The starting design is a nanobody modelled against the bacterial UPF0297 protein DSY2420. All structures and binding effects described here are computer predictions, not measurements.

Target sequence: MDRLEHTMMFKSQGGDVSPQEILQQVYVALEEKGYDPINQLVGYLMSGDPVYITSHNQARSLIRKLERYELLEELVRSYLQEK

Starting nanobody: QWQLVESGGGLVQAGGSLRLSCTASGFTIRTNFLGWYRQTAGNEREWVAFIDLDDITEYADSVKGRFTISRDNAKNTVYLQMNSLKPEDTAVYYCAARDEANLDEAHWGQGTPVTVSS

A model of the two together, with the target as the first chain:
Amino acid sequence: MDRLEHTMMFKSQGGDVSPQEILQQVYVALEEKGYDPINQLVGYLMSGDPVYITSHNQARSLIRKLERYELLEELVRSYLQEK
Amino acid sequence: QWQLVESGGGLVQAGGSLRLSCTASGFTIRTNFLGWYRQTAGNEREWVAFIDLDDITEYADSVKGRFTISRDNAKNTVYLQMNSLKPEDTAVYYCAARDEANLDEAHWGQGTPVTVSS
């Protein structure tokens, strides 16, 4: 409800989609379907194969809105900025 | 029992085209996610193309714009149209099917070899 509205408003407002928001929503969707979200996300990032990402809660559609290099850049930047 | 059988591989010159087919028996492709993969000697299987239940497609960057995945549910067959082939596309091509309820387990075909000569 509120998360869906914020996601829609975010996408409609900017052209840029937050990689962190997408990763968090996909993580939750994978967990809800009983997958290990880390294993599935790593499989997707390494291979590009969308089959790793559940269709639940539109997660597959969400993760496809960004290129994999954009997701990887966010992860590397976030990790290296943490002290 | 289920079975996936690939066909259409062969030898083709660079710049040429091939159409691979993968026909399922024992289950319907209508309710499965379908993909094409390829493998060269000494390497792990590499994802090439994906098609979901609603015919939404996705491709590996190395083949985007040259390859097209499609399916014909009436013939229970998935296709890979490969255009503008390069020697780097030389591999054994496999199709795979996965049930939405069990994405961790794939049904694989036997593979069809493709050789692209320079």
């Amino acid at each position: 409800m509120d998360r869906l509205e914020h996601t829609m408003m975010f996408k409609s407002q900017g052209g840029d989609v937050s990689p962190q928001e997408i990763l968090q929503q996909v993580y939750v969707a994978l967990e809800e379907k009983g997958y290990d979200p880390i294993n599935q996300l790593v499989g997707y990032l390494m291979s590009g194969d969308p089959v790793y990402i559940t269709s639940h809660n539109q997660a597959r559609s969400l993760i496809r809105k960004l290129e994999r290099y954009e997701l990887l850049e966010e992860l590397v930047r976030s990790y290296l900025q943490e002290k | 029992q289920w079975q996936l059988v690939e066909s259409g591989g062969g030898l083709v010159q660079a710049g040429g085209s091939l159409r691979l087919s993968c026909t399922a028996s024992g289950f319907t492709i209508r309710t499965n996610f379908l993909g094409w993969y390829r493998q060269t000697a000494g390497n792990e299987r590499e994802w090439v193309a994906f098609i979901d239940l609603d015919d939404i497609t996705e491709y590996a960057d190395s083949v985007k714009g040259r390859f097209t995945i499609s399916r014909d549910n009436a013939k229970n067959t998935v296709y890979l149209q490969m255009n503008s082939l390069k020697p780097e596309d030389t591999a054994v091509y496999y199709c795979a099917a996965r049930d939405e309820a069990n994405l961790d387990e794939a049904h694989w075909g036997q593979g069809t070899p493709v050789t692209v000569s320079s």

Residues are numbered sequentially along each chain, not by an antibody scheme. The nanobody meets the target with both its framework and its CDR loops. Framework residues Tyr37 and Trp47 lie against the target's Gly48 to Pro50, with Tyr37 hydrogen-bonded to target Asp49. Phe33 in CDR1 and Phe50 in CDR2 cover target Val51 and Arg60, while Glu58 in CDR2 forms a salt bridge with target Arg64. From CDR3, Arg98 and Leu103 reach target Val51, and Leu103 also meets target Tyr35. This design is the first baseline, and each trial's swaps are carried forward only if they outperform the current one.

Trial 1 puts tryptophan in place of Asn102 and tyrosine in place of Leu103, both in CDR3. The pair ranks worse. Asn102 only grazes target Tyr35, whereas Leu103 rests against it and adds a backbone hydrogen bond. The variant cannot be placed reliably on the target, so its contacts offer no explanation, and neither swap can be singled out.

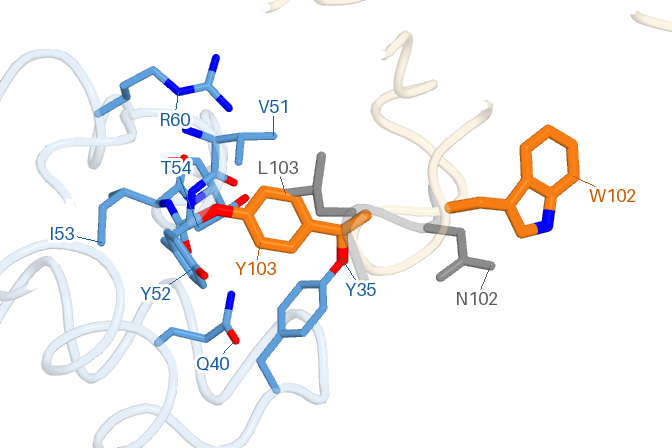
Tryptophan in place of Asn102 and tyrosine in place of Leu103, with old side chains gray, new ones orange and target residues, including Tyr35 and Val51, blue. Throughout, dashed lines are the polar contacts of just the one model drawn; the description keeps to bonds found in a majority of the models.

Trial 2 tests aspartate in place of Glu100 in CDR3, and predicted binding is unchanged. Glutamate brushes target Tyr35 and Ser55. Aspartate, with the same charge and one less carbon, makes a backbone hydrogen bond to that tyrosine, evidently too little to matter here.

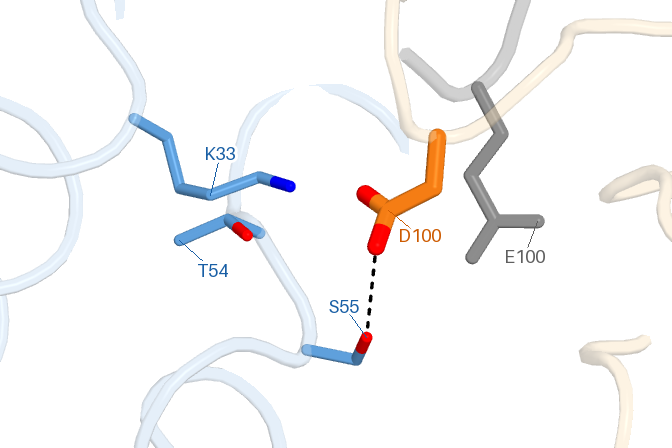
Aspartate in place of Glu100, with target Lys33, Thr54 and Ser55.

Trial 3 combines aspartate in place of Glu58 in CDR2 with glutamate in place of Asp99 in CDR3. It ranks better and becomes the baseline. The shorter Asp58 keeps the contact with target Pro50 and the salt bridge to target Arg64, and now also packs against that arginine. Residue 99 has no lasting contact in either form. A closer fit at 58 is a plausible cause, though the swaps are not tested apart.

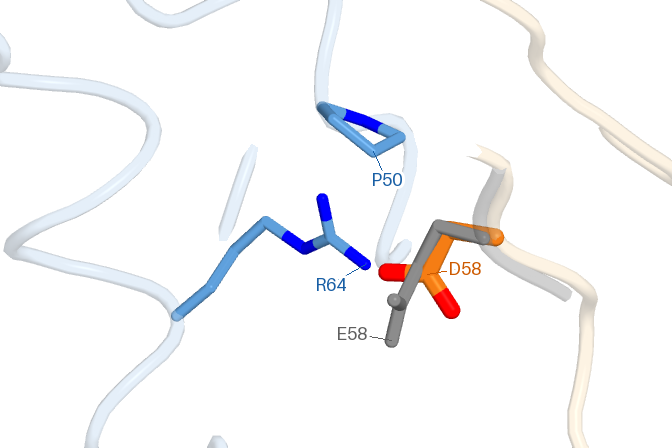
Aspartate in place of Glu58, with target Pro50 and Arg64.

Trial 4 tries aspartate in place of Glu100 on this new baseline. It ranks about the same. By now Glu100 hydrogen-bonds to target Tyr35, Thr54 and Ser55 and forms a salt bridge with target Arg60. Aspartate keeps the hydrogen bonds and settles against the threonine but gives up the salt bridge, which looks like an even trade.

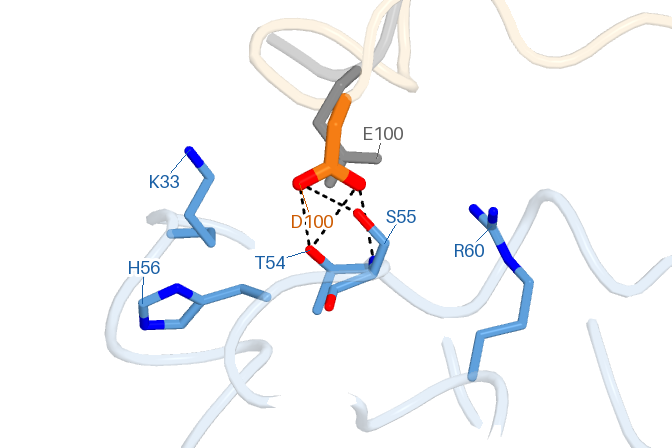
Aspartate in place of Glu100, with target Thr54, Ser55 and Arg60.

Trial 5 alters CDR2, with leucine in place of Phe50 and tyrosine in place of Asp58. There is no predicted gain or loss. Leucine touches target Pro50, Val51 and Arg60, as phenylalanine does. Tyrosine forfeits the salt bridge to target Arg64 but lies against both arginines, and the binder's Tyr59 gains a backbone hydrogen bond to target Arg64. These additions may offset the missing charge pair.

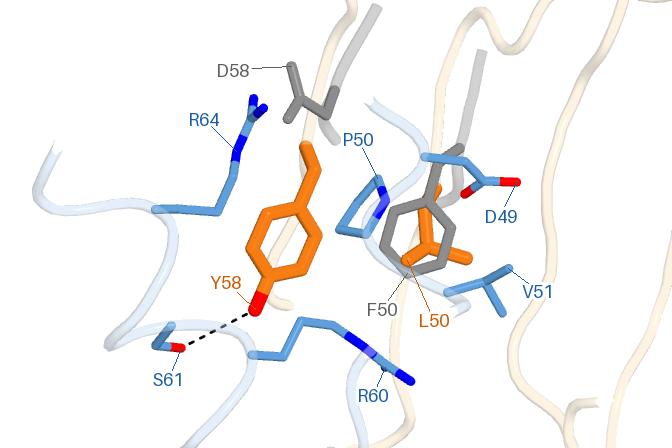
Leucine in place of Phe50 and tyrosine in place of Asp58, with target Pro50, Val51, Arg60 and Arg64.

Trial 6 puts asparagine in place of Phe33 in CDR1. The predicted gain is large, and Asn33 joins the baseline. The phenyl ring presses on target Arg60, whereas the smaller, polar asparagine only skims that residue and target Val51. CDR3 contacts shift too: Leu103 lets go of target Tyr35, while Glu100 trades its backbone hydrogen bond to that tyrosine for a side-chain one and packs against target Lys33 and Thr54. Removing the ring may relieve crowding beside this polar patch.

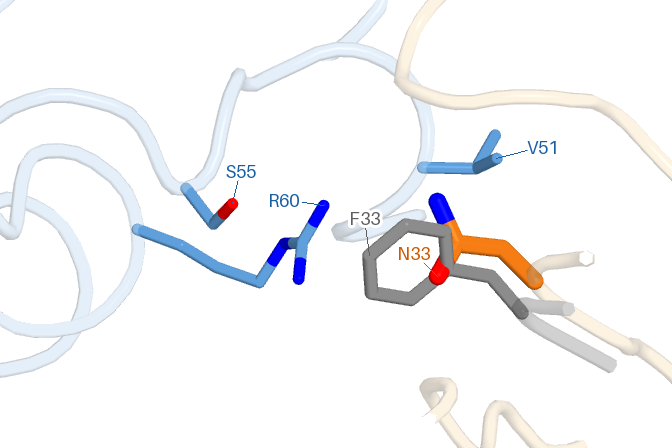
Asparagine in place of Phe33, with target Val51, Ser55 and Arg60.

In trial 7, methionine in place of Asp58 underperforms in silico. Methionine touches target Tyr44 as well as Pro50 and Arg64, but it is uncharged and cannot keep the salt bridge. The binder's Glu100 also loses its hydrogen bond to target Tyr35. The new contacts apparently fail to compensate, unlike those in the tyrosine variant of trial 5.

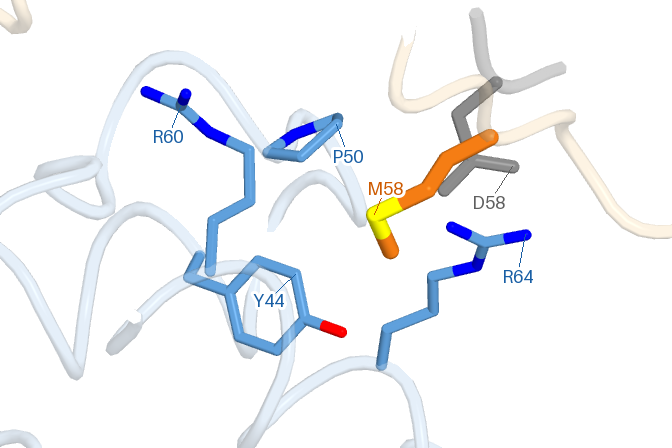
Methionine in place of Asp58, with target Tyr44, Pro50 and Arg64.

Trial 8 returns to aspartate in place of Glu100. Predicted binding is improved, and the swap is carried forward. Asp100 no longer reaches target Lys33 but keeps the hydrogen bonds to target Tyr35, Thr54 and Ser55. It adds one to the serine's backbone, plus a backbone hydrogen bond and a salt bridge with target Arg60. Only residue 33 distinguishes this comparison from trial 4, suggesting that the shorter acid fits better once the phenyl ring is gone. A neutral swap can be worth retesting when its surroundings change.

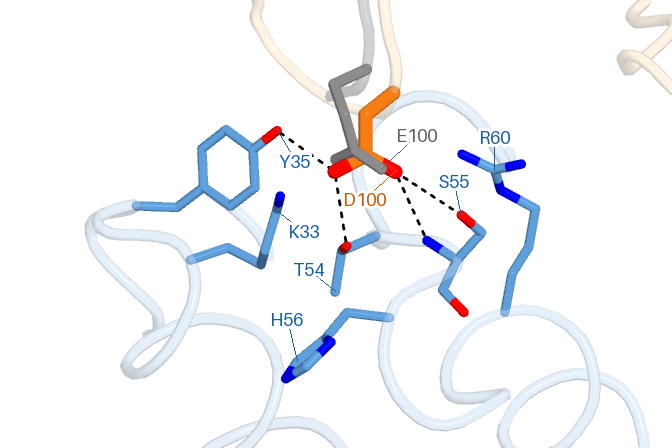
Aspartate in place of Glu100, with target Tyr35, Thr54, Ser55 and Arg60.

In trial 9, aspartate in place of Asn102 leaves predicted binding unchanged. The two side chains are similar in shape, and both make only glancing contact with target Tyr35, so the added charge has no evident partner. A new hydrogen bond from the binder's Asn33 to target Arg60 brings no net benefit.

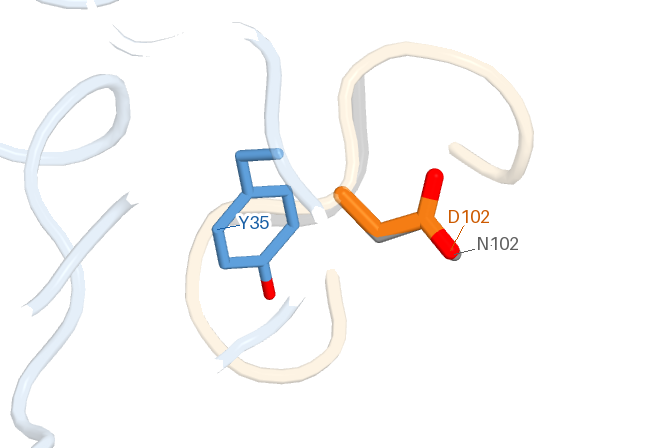
Aspartate in place of Asn102, with target Tyr35.

Trial 10 puts tyrosine in place of Asn33, and the design ranks far worse. The ring lies against target Val51 and Arg60 and hydrogen-bonds to target Ser55. Meanwhile the binder's Asp100 loses a hydrogen bond to that serine and its salt bridge to that arginine. Tyrosine seems to compete for the same partners, gaining contacts at the expense of more valuable ones.

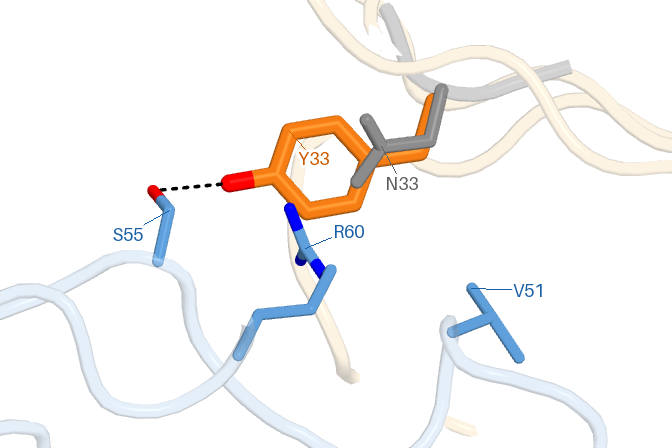
Tyrosine in place of Asn33, with target Val51, Ser55 and Arg60.

In trial 11, tyrosine in place of Ala101 in CDR3 is predicted to impair binding. Alanine nestles against target Tyr35 and Ile53, with backbone hydrogen bonds to target Tyr35 and Gln40. Tyrosine retains only the first of those bonds, and neighbouring Asp100 loses its side-chain hydrogen bonds to target Tyr35 and Thr54. The ring is probably too large for the loop to sit as before.

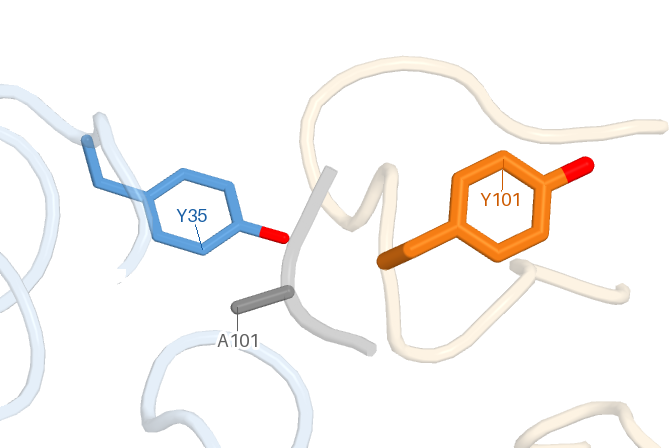
Tyrosine in place of Ala101, with target Tyr35 and the old binder laid onto the new pose.

Trial 12 tests methionine in place of Asn33. Predicted binding is reduced. Methionine leans on target Val51 and Arg60, which asparagine hardly touches, and the binder's Thr57 loses its backbone hydrogen bond to target Arg64. Phenylalanine, tyrosine and methionine all trail asparagine, suggesting that bulk here is unwelcome whether aromatic or flexible.

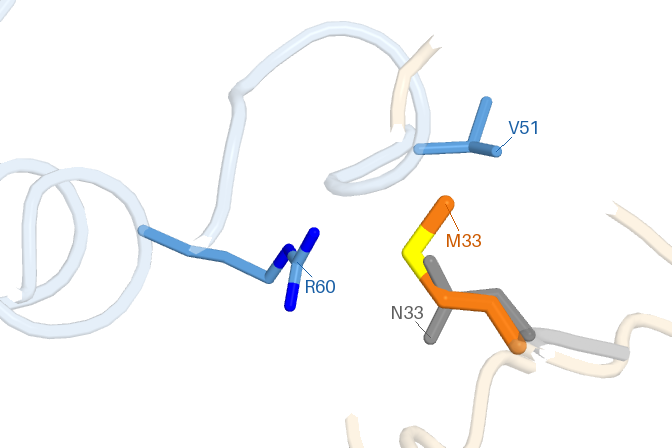
Methionine in place of Asn33, with target Val51 and Arg60.

Trial 13 pairs tryptophan in place of Arg98 with arginine in place of Glu99. The result is a large predicted loss. Residue 98 still contacts target Val51, and residue 99 goes from brushing target Tyr35 to having no stable contact. Elsewhere in the binder, Trp47 loses a hydrogen bond to target Asp49, and Phe50 parts from target Val51. The harm may therefore be indirect, and it cannot be assigned to either swap alone.

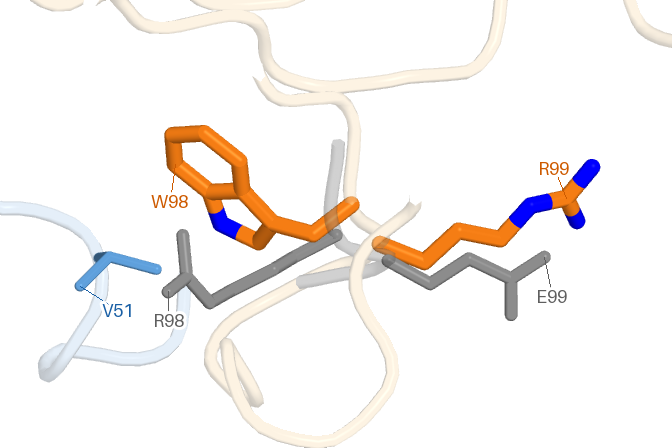
Tryptophan in place of Arg98 and arginine in place of Glu99, with target Val51.

Trial 14 has isoleucine in place of Leu53 in CDR2 and serine in place of Ala101. It underperforms in silico. Residue 53 makes no sustained contact either way. Serine gives up alanine's packing and backbone hydrogen bonds, merely grazing target Tyr35, and the binder's Asp100 again loses hydrogen bonds to target Tyr35 and Thr54. Although the swaps are not separated, the resemblance to trial 11 suggests that position 101 suits a side chain that is nonpolar as well as small.

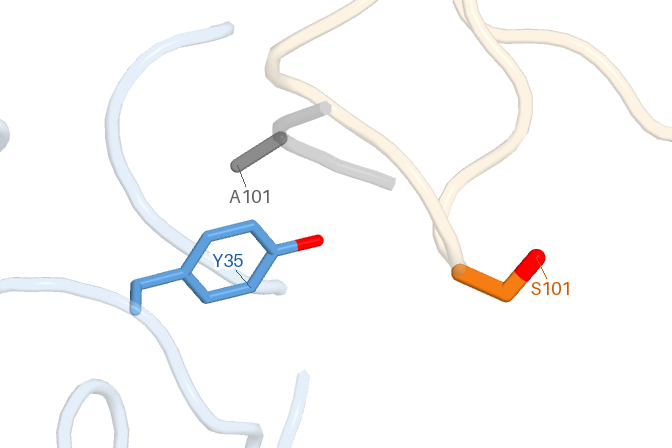
Serine in place of Ala101, with target Tyr35 and the old binder laid onto the new pose.

In trial 15, arginine in place of Glu105 in CDR3 ranks level with the baseline. Neither side chain engages the target consistently, which probably explains why even a charge reversal is tolerated.

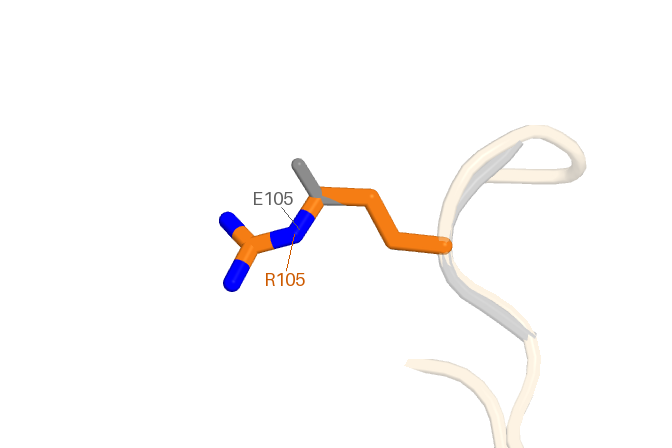
Arginine in place of Glu105, with no target residue close enough to be drawn.

Trial 16 puts serine in place of Arg30 in CDR1, and predicted binding is unchanged. Neither residue keeps contact with the target, a reminder that a position can lie in a CDR without being part of the interface.

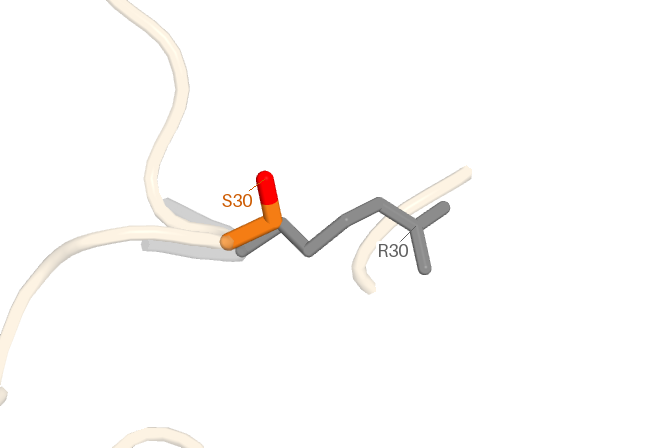
Serine in place of Arg30, with no target residue close enough to be drawn.

The best design overall is the one from trial 8, which ranks far better than the start. It carries asparagine in place of Phe33, aspartate in place of Glu58, glutamate in place of Asp99 and aspartate in place of Glu100, and its interface is predicted with confidence.

Final nanobody: QWQLVESGGGLVQAGGSLRLSCTASGFTIRTNNLGWYRQTAGNEREWVAFIDLDDITDYADSVKGRFTISRDNAKNTVYLQMNSLKPEDTAVYYCAAREDANLDEAHWGQGTPVTVSS

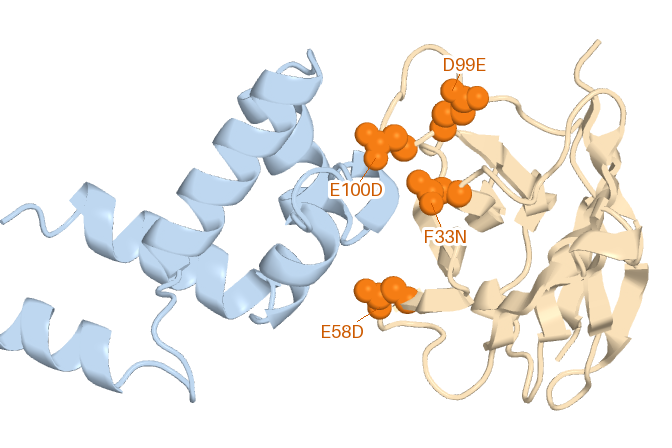
The final complex, with the target pale blue, the binder pale orange and the side chains that differ from the start as orange spheres.

Against this target, the predictions favor a binder that combines a packed patch with well-placed acids. The binder's Tyr37, Trp47, Phe50 and Arg98 cover the target's Gly48 to Val51. At binder position 58, aspartate pairs with target Arg64 and outperforms methionine, although tyrosine is tolerated alongside leucine at 50. At binder position 100, aspartate ties together target Tyr35, Thr54, Ser55 and Arg60, outranking glutamate only once position 33 holds the small, polar asparagine. Beside it, alanine at 101 fits against target Tyr35 and Ile53.

The predictions argue against bulky side chains at binder position 33, a large or probably even a small polar one at 101, and the pairings of Trp98 with Arg99 and Trp102 with Tyr103. The swaps at 30 and 105 make no predicted difference. Above all, the models favor leaving room for the polar network around the binder's Asp100 over adding contacts that disturb it.